Target, a putative homing endonuclease from a viral metagenome: MRKLINKVSKKQAVLNAIWKRLFWQAIDEQFTTKGYTWCEMCGQSKLAGDLQPHHIKRRRRYNYVYENLRLECRKCHDKDTFGGGK
Starting binder, a nanobody, numbered sequentially along the chain shown: QVKLEESGGGLVQAGGSLRLSCAASERTFSNYNVAWFRQAPGAEREFVAVIYRGGGITYYADSVKGRFTISRDNAKVTVYLQMNNLKREDTAVYFCAVARFIRITDPRRNIDYWGQGTQVTVSS

Co-folded model of the target and the binder:
């Protein structure tokens, strides 16, 4: 994140809050299932604080829904953003 | 793009064992997570097991846990499913599948490539 200033609209702030809630839902599902959390891209065990939610597909609609969320670690996030194949 | 070929299926008596193999055509296979699914006649394809490309994390469907073991040998570009103590309900066509990521609560949703399947038949 280019974290400097979070000058988002009220609408975007609501969407960000939904996304954060969905993140913790995904974390809870993993923990309930196996007793720990992991990166869904590489399969490495990670603490929840070392994971972030990523949109599976860029969409104009339905971006902030549970079905469009995956959990990934920083390394996989950077690779997906800058170098993941075609 | 990635071609998958399953092998090792066949006819086996209940209580017996089989080892399935999933071989890939490209070395980039090591960048994929690999899952096995199975499909009995008239049923939907169901998840069996997954092995992630990184830290060795595996996950199994409850129906096969303790009896099946998934493993991978990246040098041979192959993933294996060791099936022990087979039961009649394990009879199905078994498919390997690969994805860049897998959600275990919906593992079928984002599969990138499927194999053609190999038949496993368990007789009593």

Every structure and every binding effect described here comes from computation; none was measured in the laboratory.

### Trial 1: Y52F/F101E

Two binder aromatics change. In the CDR2 loop, Y52 hydrogen-bonds to target W38 and lies against E40, C42 and G43. In the CDR3 loop, F101 packs against target M41, I56 and R70.

Scored the Y52F/F101E variant; predicted verdict: detrimental, by a plain margin. The baseline stays as it was. The model finds no reliable placement for either new residue. Phenylalanine lacks the hydroxyl of Y52, and glutamate puts a charge where F101 met largely greasy neighbors; either could contribute.

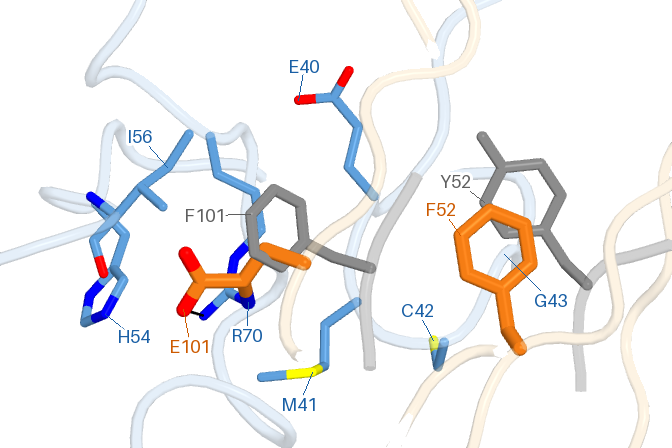
Y52F and F101E on the binder, with the old side chains gray, the new ones orange and target residues including M41, I56 and R70 blue. The close-ups each come from a single predicted structure, whose polar contacts are dashed; the text follows the consensus of the predictions, so the two can differ.

### Trial 2: I57S/Y59V

Both changes sit in CDR2. I57 packs on target G43 and Q44, while Y59 only grazes K34.

With I57S/Y59V, this binder is predicted to grip the target far better, and the variant becomes the baseline. S57 now hydrogen-bonds to Y36 and to the backbone of G43, pairs backbone to backbone with G43, and touches Y36 and W38. V59 packs on K34 and W38. A small polar residue at 57 probably suits this polar stretch better than isoleucine, but the two changes came together and share the credit.

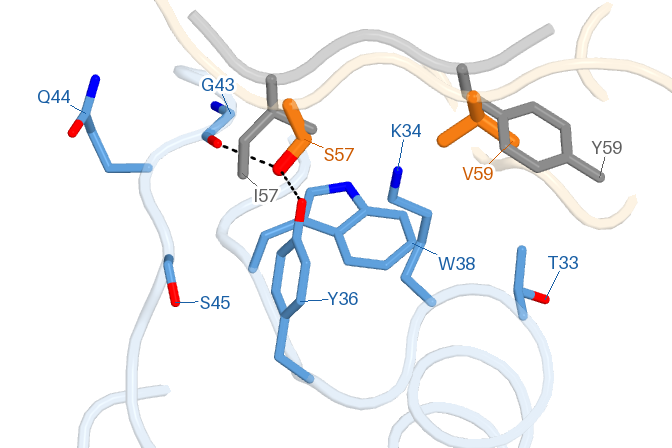
I57S and Y59V on the binder, beside target residues K34, Y36, W38 and G43.

### Trial 3: G56D/I102L

G56, in CDR2, comes only marginally near target C42, G43 and Q44. I102, in CDR3, pairs backbone to backbone with E40.

Under G56D/I102L, the predicted affinity of this binder hardly moves, so the baseline is kept. D56 makes no lasting contact, and L102 keeps the pairing with E40. S57 loses its packing on Y36 and W38 and its backbone pairing with G43, yet the prediction barely registers this. Leucine resembles isoleucine in size and greasiness, which may be why position 102 accepts it.

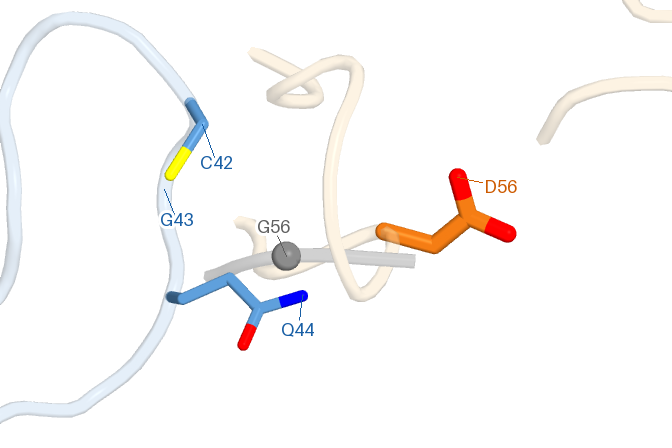
G56D on the binder, near target residues C42, G43 and Q44.

### Trial 4: I104Q

I104, in CDR3, packs on the ring of target W38. This change is made alone.

Consider I104Q. Relative to the baseline, the predicted affinity of this binder for the target is greatly lowered, and the baseline stands. Q104 has no dependable modelled position. Glutamine is polar, so it is probably a poorer partner than isoleucine for the tryptophan ring.

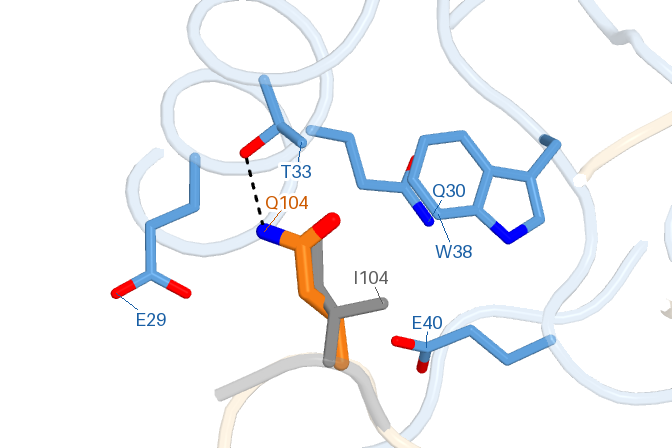
I104Q on the binder, near target residues E29, Q30, T33 and W38.

### Trial 5: Y52H/T105D

Y52 still bonds to W38 and packs on W38, E40, C42 and G43. T105, in CDR3, rests on target Y66.

Scored the Y52H/T105D variant; predicted verdict: strongly detrimental. The baseline is retained, and neither new residue can be placed with confidence. Histidine is a smaller ring than tyrosine, and aspartate adds negative charge in a region that includes target E29; the pairing leaves their shares unresolved.

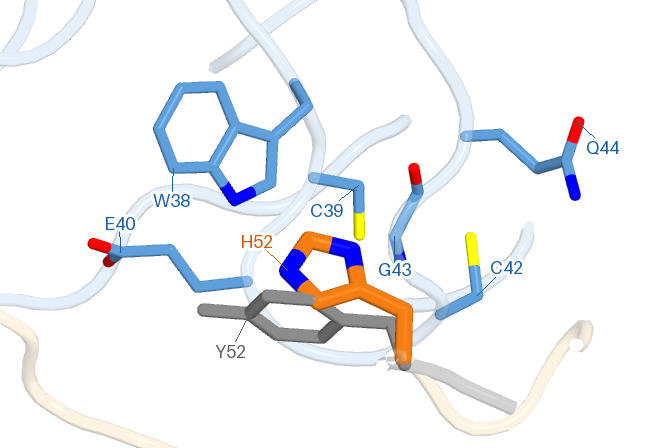
Y52H on the binder, laid onto the earlier design's pose, near target residues W38, E40, C42 and G43.

### Trial 6: Y52D/F101R

The two aromatics of the first trial change again, each to a charged residue. Y52 keeps its contacts with W38, E40, C42 and G43, and F101 its packing on M41, I56 and R70.

With Y52D/F101R, this binder is predicted to grip the target far worse, so the baseline does not change. No trustworthy pose emerges for either residue. Like charges are a plausible problem at both sites: D52 would face target E40, and R101 would face R70.

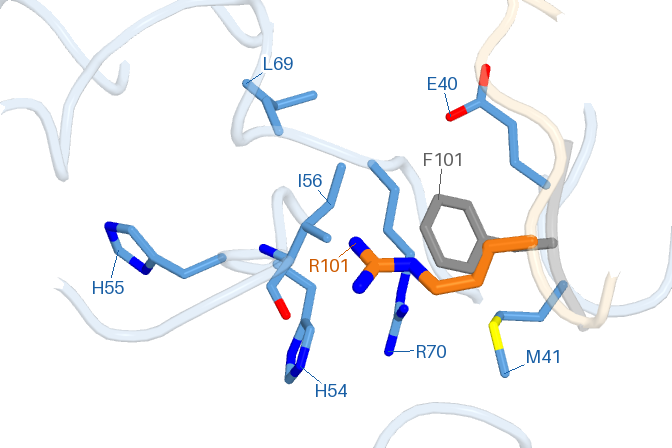
F101R on the binder, laid onto the earlier design's pose, near target residues M41, I56 and R70.

### Trial 7: G54N/G56A

Two CDR2 glycines change. The backbone of G54 hydrogen-bonds to target Q44; G56 remains at the margin of C42, G43 and Q44.

Under G54N/G56A, the predicted affinity of this binder moves clearly upward, and the variant becomes the baseline. N54 pairs backbone to backbone with C42, packs on C42 and G43, and bonds through its side chain to the backbone of G43. A56 has no steady contact. S57 trades its contacts with Y36 and W38 for packing on G43, while I104 gains E29 and Q30. Asparagine offers a polar side chain that glycine lacks, a likely benefit, though the changes were not separated.

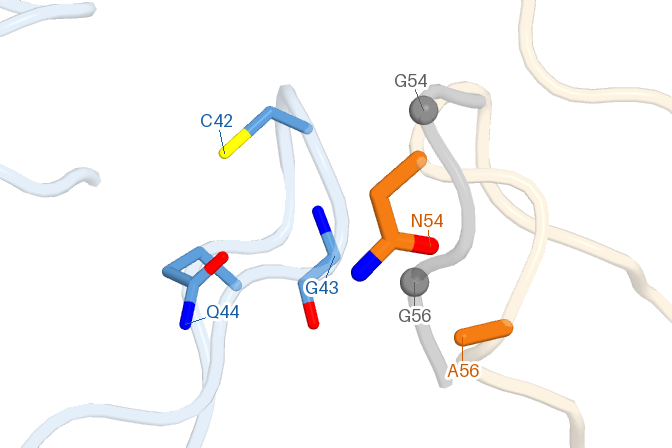
G54N and G56A on the binder, near target residues C42, G43 and Q44.

### Trial 8: V59Y/T105G

V59 packs on target K34 and W38. T105 hydrogen-bonds to E29 and packs on Y66.

Consider V59Y/T105G. Relative to the baseline, the predicted affinity of this binder for the target is neither raised nor lowered to any real degree; the baseline stays. Y59 packs on T33 and K34, while G105 only skims E29. Elsewhere, S57 gains a bond to K34 and R103 a salt bridge with E29, as I104 loses Q30. The new polar contacts may offset what the threonine gave up.

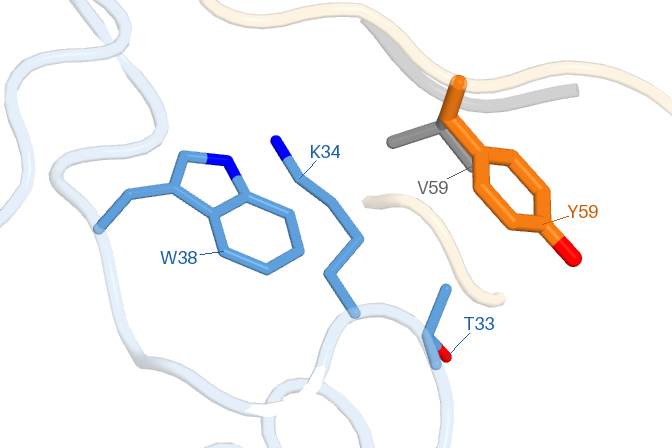
V59Y on the binder, near target residues T33, K34 and W38.

### Trial 9: R100K/I104W

Both changes are in CDR3. R100 lies at the edge of target E40 and M41. I104 packs on E29, Q30, T33 and W38.

Scored the R100K/I104W variant; predicted verdict: strongly detrimental. The baseline is unchanged. K100 still only brushes M41. W104 keeps T33 and W38 and gains a backbone bond to E40, but loses E29 and Q30, while N54 loses its packing on C42 and G43 and its side-chain bond to G43. Tryptophan is much larger than isoleucine and may crowd this site.

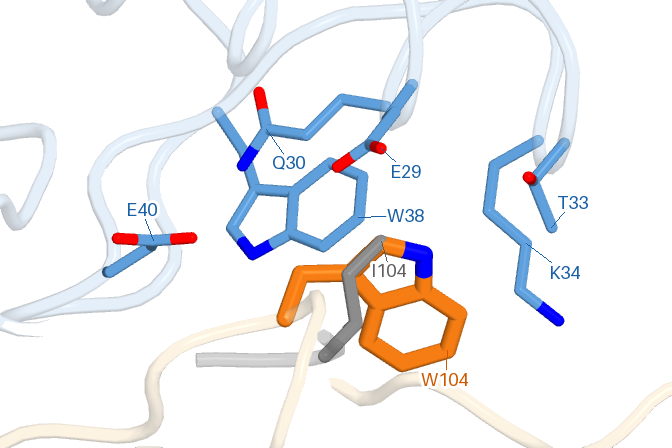
I104W on the binder, near target residues E29, Q30, T33 and W38.

### Trial 10: T58Y/T105L

The backbone of T58, in CDR2, hydrogen-bonds to target K34. T105 bonds to E29 and packs on Y66.

With T58Y/T105L, this binder is predicted to grip the target far worse, and the baseline holds. Neither new residue settles into a credible position. Losing the bond to E29 is a weak explanation, since G105 lost it too without a clear penalty. Added bulk at one or both sites is a likelier cause.

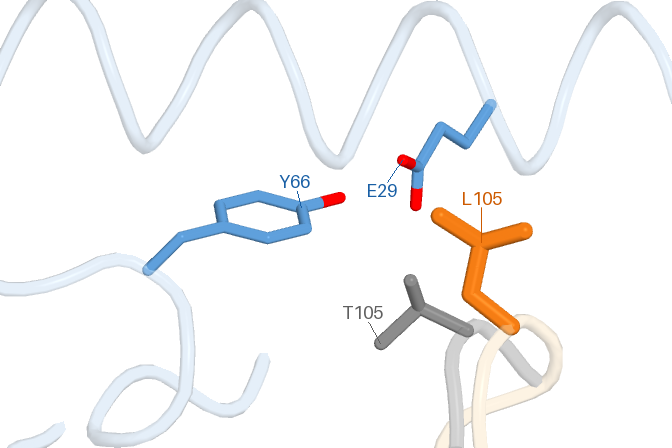
T105L on the binder, near target residues E29 and Y66.

### Trial 11: S57N

Position 57 changes again, this time alone. S57 packs on target G43 and hydrogen-bonds to its backbone.

Under S57N, the predicted affinity of this binder moves clearly upward, and the variant becomes the baseline. N57 keeps both contacts with G43 and adds a hydrogen bond to, and packing on, Y36. Asparagine is longer than serine yet still polar, which probably lets it serve both residues at once.

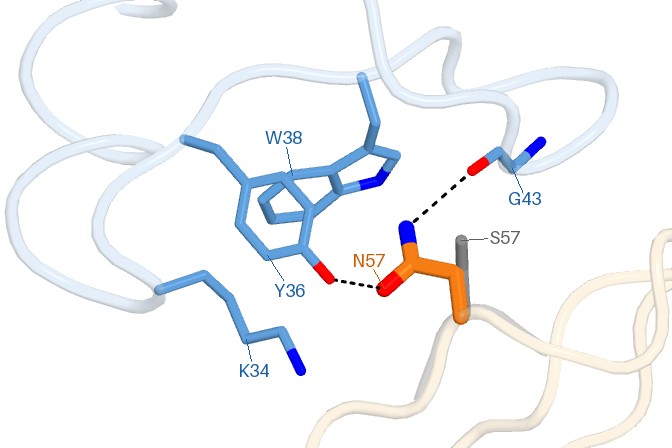
S57N on the binder, near target residues K34, Y36, W38 and G43.

### Trial 12: F101R/N110P

F101 holds its place against target M41, I56 and R70. N110, also in CDR3, comes only marginally near I56.

Consider F101R/N110P. Relative to the baseline, the predicted affinity of this binder for the target is greatly lowered, so the baseline remains. Neither replacement has a reliable pose. As before, an arginine at 101 would bring positive charge toward R70, though proline's rigidity could also matter.

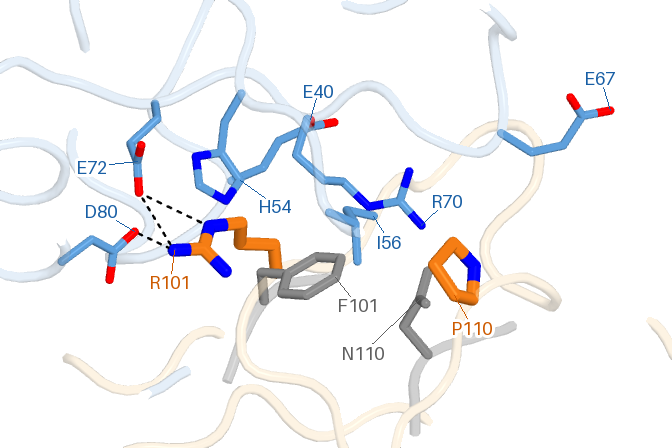
F101R and N110P on the binder, near target residues including I56, E67 and R70.

### Trial 13: I102T

I102 pairs backbone to backbone with target E40. It changes alone.

Scored the I102T variant; predicted verdict: strongly detrimental. The baseline stays in place. T102 retains the pairing with E40, so its own contacts do not explain the loss. N54, in CDR2, loses its contacts with C42 and G43. Threonine is less greasy than isoleucine or the tolerated leucine, which hints that position 102 needs a greasy side chain.

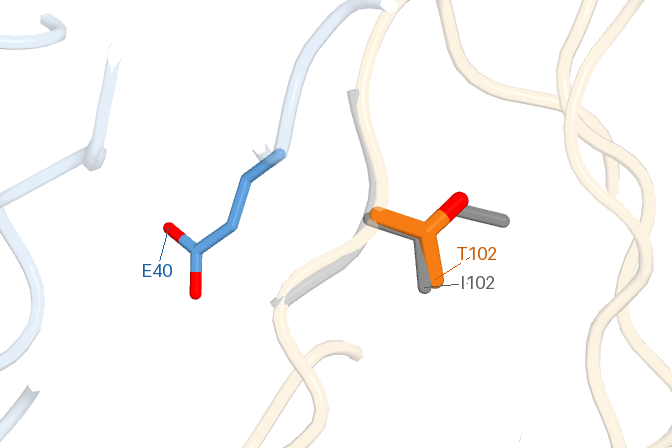
I102T on the binder, near target residue E40.

### Trial 14: N54K

N54 pairs with the backbone of target C42, packs on C42 and G43, and bonds through its side chain to the backbone of G43.

With N54K, this binder is predicted to grip the target about the same, and the baseline is kept. K54 preserves the pairing and packing at C42 but loses G43 and comes near K75, a like charge. The retained C42 contacts may be enough to hold the level.

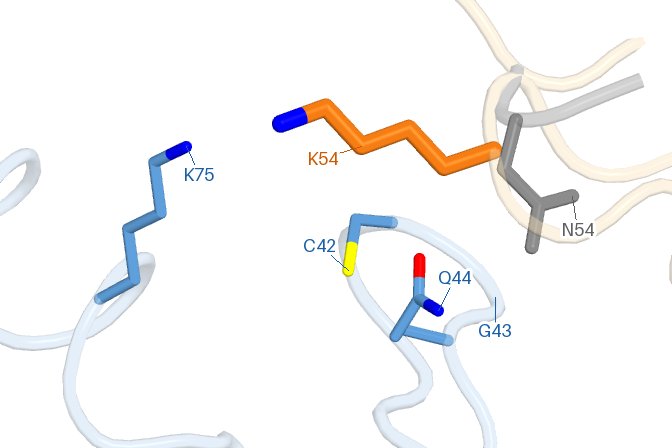
N54K on the binder, near target residues C42, G43, Q44 and K75.

### Trial 15: Y52M/R103I

Y52 keeps its contacts with W38, E40, C42 and G43. R103, in CDR3, forms a salt bridge with target E40, bonds through its side chain to the backbones of Y66 and L69, and packs on E40, L69 and R70.

Under Y52M/R103I, the predicted affinity of this binder moves steeply downward; the baseline stands. Neither residue is confidently placed. Isoleucine cannot replace arginine's charge or hydrogen bonds, a probable cost, but the loss of Y52 may contribute.

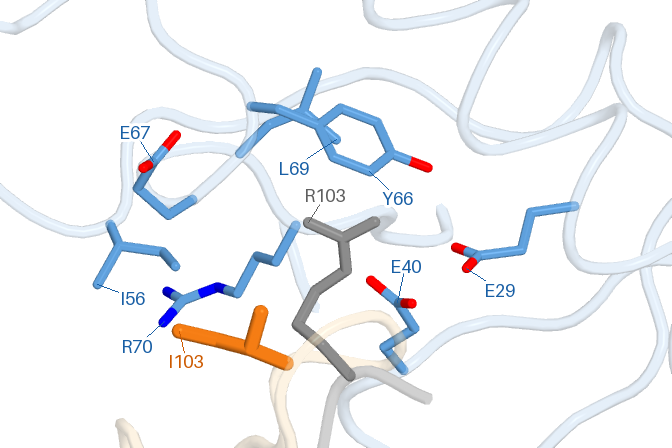
R103I on the binder, laid onto the earlier design's pose, near target residues E40, Y66, L69 and R70.

### Trial 16: N57D/I102P

N57 bonds to target Y36 and to the backbone of G43, and packs on both. I102 pairs with the backbone of E40.

Consider N57D/I102P. Relative to the baseline, the predicted affinity of this binder for the target is greatly lowered, and the baseline is retained. No firm pose is available for either residue. Proline is poorly suited to backbone pairing, a likely contributor; the effect of D57 cannot be separated.

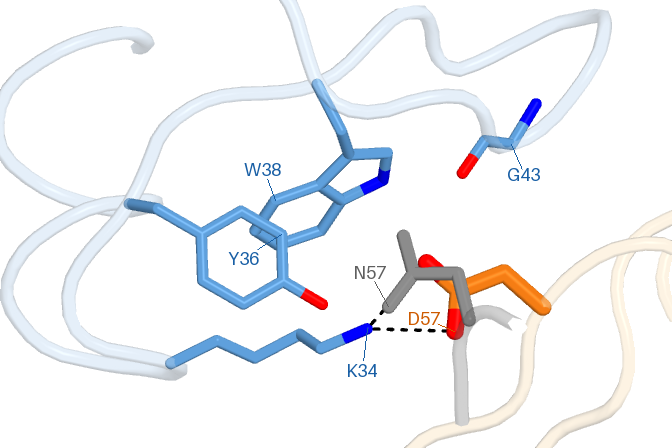
N57D on the binder, near target residues K34, Y36, W38 and G43.

### Trial 17: T58A/F101A

The backbone of T58 bonds to target K34, and F101 packs on M41, I56 and R70.

Scored the T58A/F101A variant; predicted verdict: strongly detrimental. The baseline does not change. Neither alanine makes a steady contact, and N57 loses its packing on Y36. Removing the large aromatic side chain at 101 is a probable cause, with any share from position 58 unresolved.

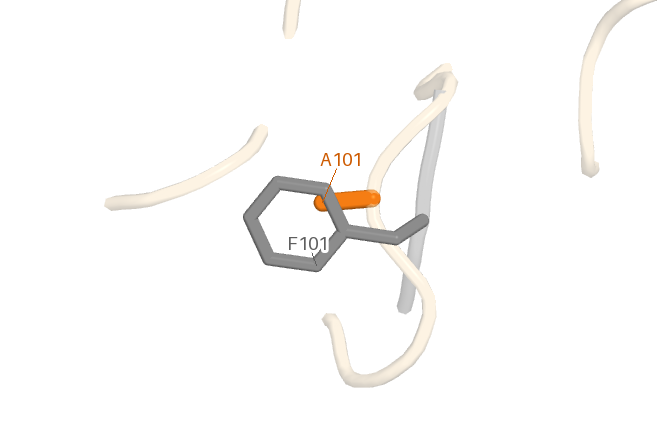
F101A, with the old binder laid onto the new pose; no target residue is close enough to be drawn.

### Trial 18: R53K/R100F

R53, in CDR2, packs on target C42. R100, in CDR3, sits near R70, a like charge.

With R53K/R100F, this binder is predicted to grip the target about the same, so the baseline is kept. K53 still packs on C42, and F100 now packs on K86. Lysine preserves the positive charge at 53, which may explain why little changes there.

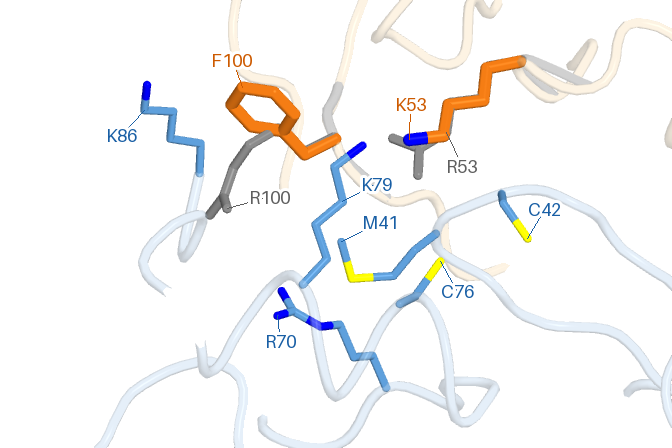
R53K and R100F on the binder, near target residues C42, R70, K79 and K86.

### Final design

The overall best is the S57N variant from trial 11. It differs from the start by G54N/G56A/I57N/Y59V and is predicted to bind far better.

Final binder: QVKLEESGGGLVQAGGSLRLSCAASERTFSNYNVAWFRQAPGAEREFVAVIYRNGANTVYADSVKGRFTISRDNAKVTVYLQMNNLKREDTAVYFCAVARFIRITDPRRNIDYWGQGTQVTVSS

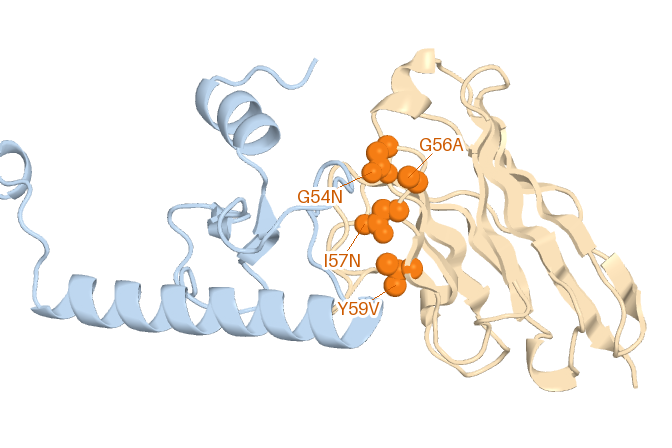
The whole final complex, with the target pale blue, the binder pale orange and the changed side chains as orange spheres.

### What this target wants from a binder

The predictions favor a CDR3 anchored by three kinds of side chain. Position 101 wants a large aromatic against M41, I56 and R70: glutamate, arginine and alanine all accompany losses, though always beside a second change. Position 103 appears to want arginine for E40 and the Y66 and L69 backbones, on the evidence of one paired trial. Position 104 wants a mid-sized greasy residue against W38; glutamine alone fails, and tryptophan fails in a pair.

Position 102 favors isoleucine or leucine over threonine, and proline is best avoided. In CDR2, tyrosine at 52 is the safest choice, since phenylalanine, histidine, aspartate and methionine all appear in losing pairs. Position 57 rewards a neutral polar side chain, with asparagine better than serine for reaching Y36 and G43.

Other sites are more forgiving. Asparagine and lysine perform alike at 54, and valine and tyrosine may be interchangeable at 59. Position 105 seems to tolerate glycine, but leucine and aspartate are riskier. Threonine at 58 is best left alone until its changes are tested singly.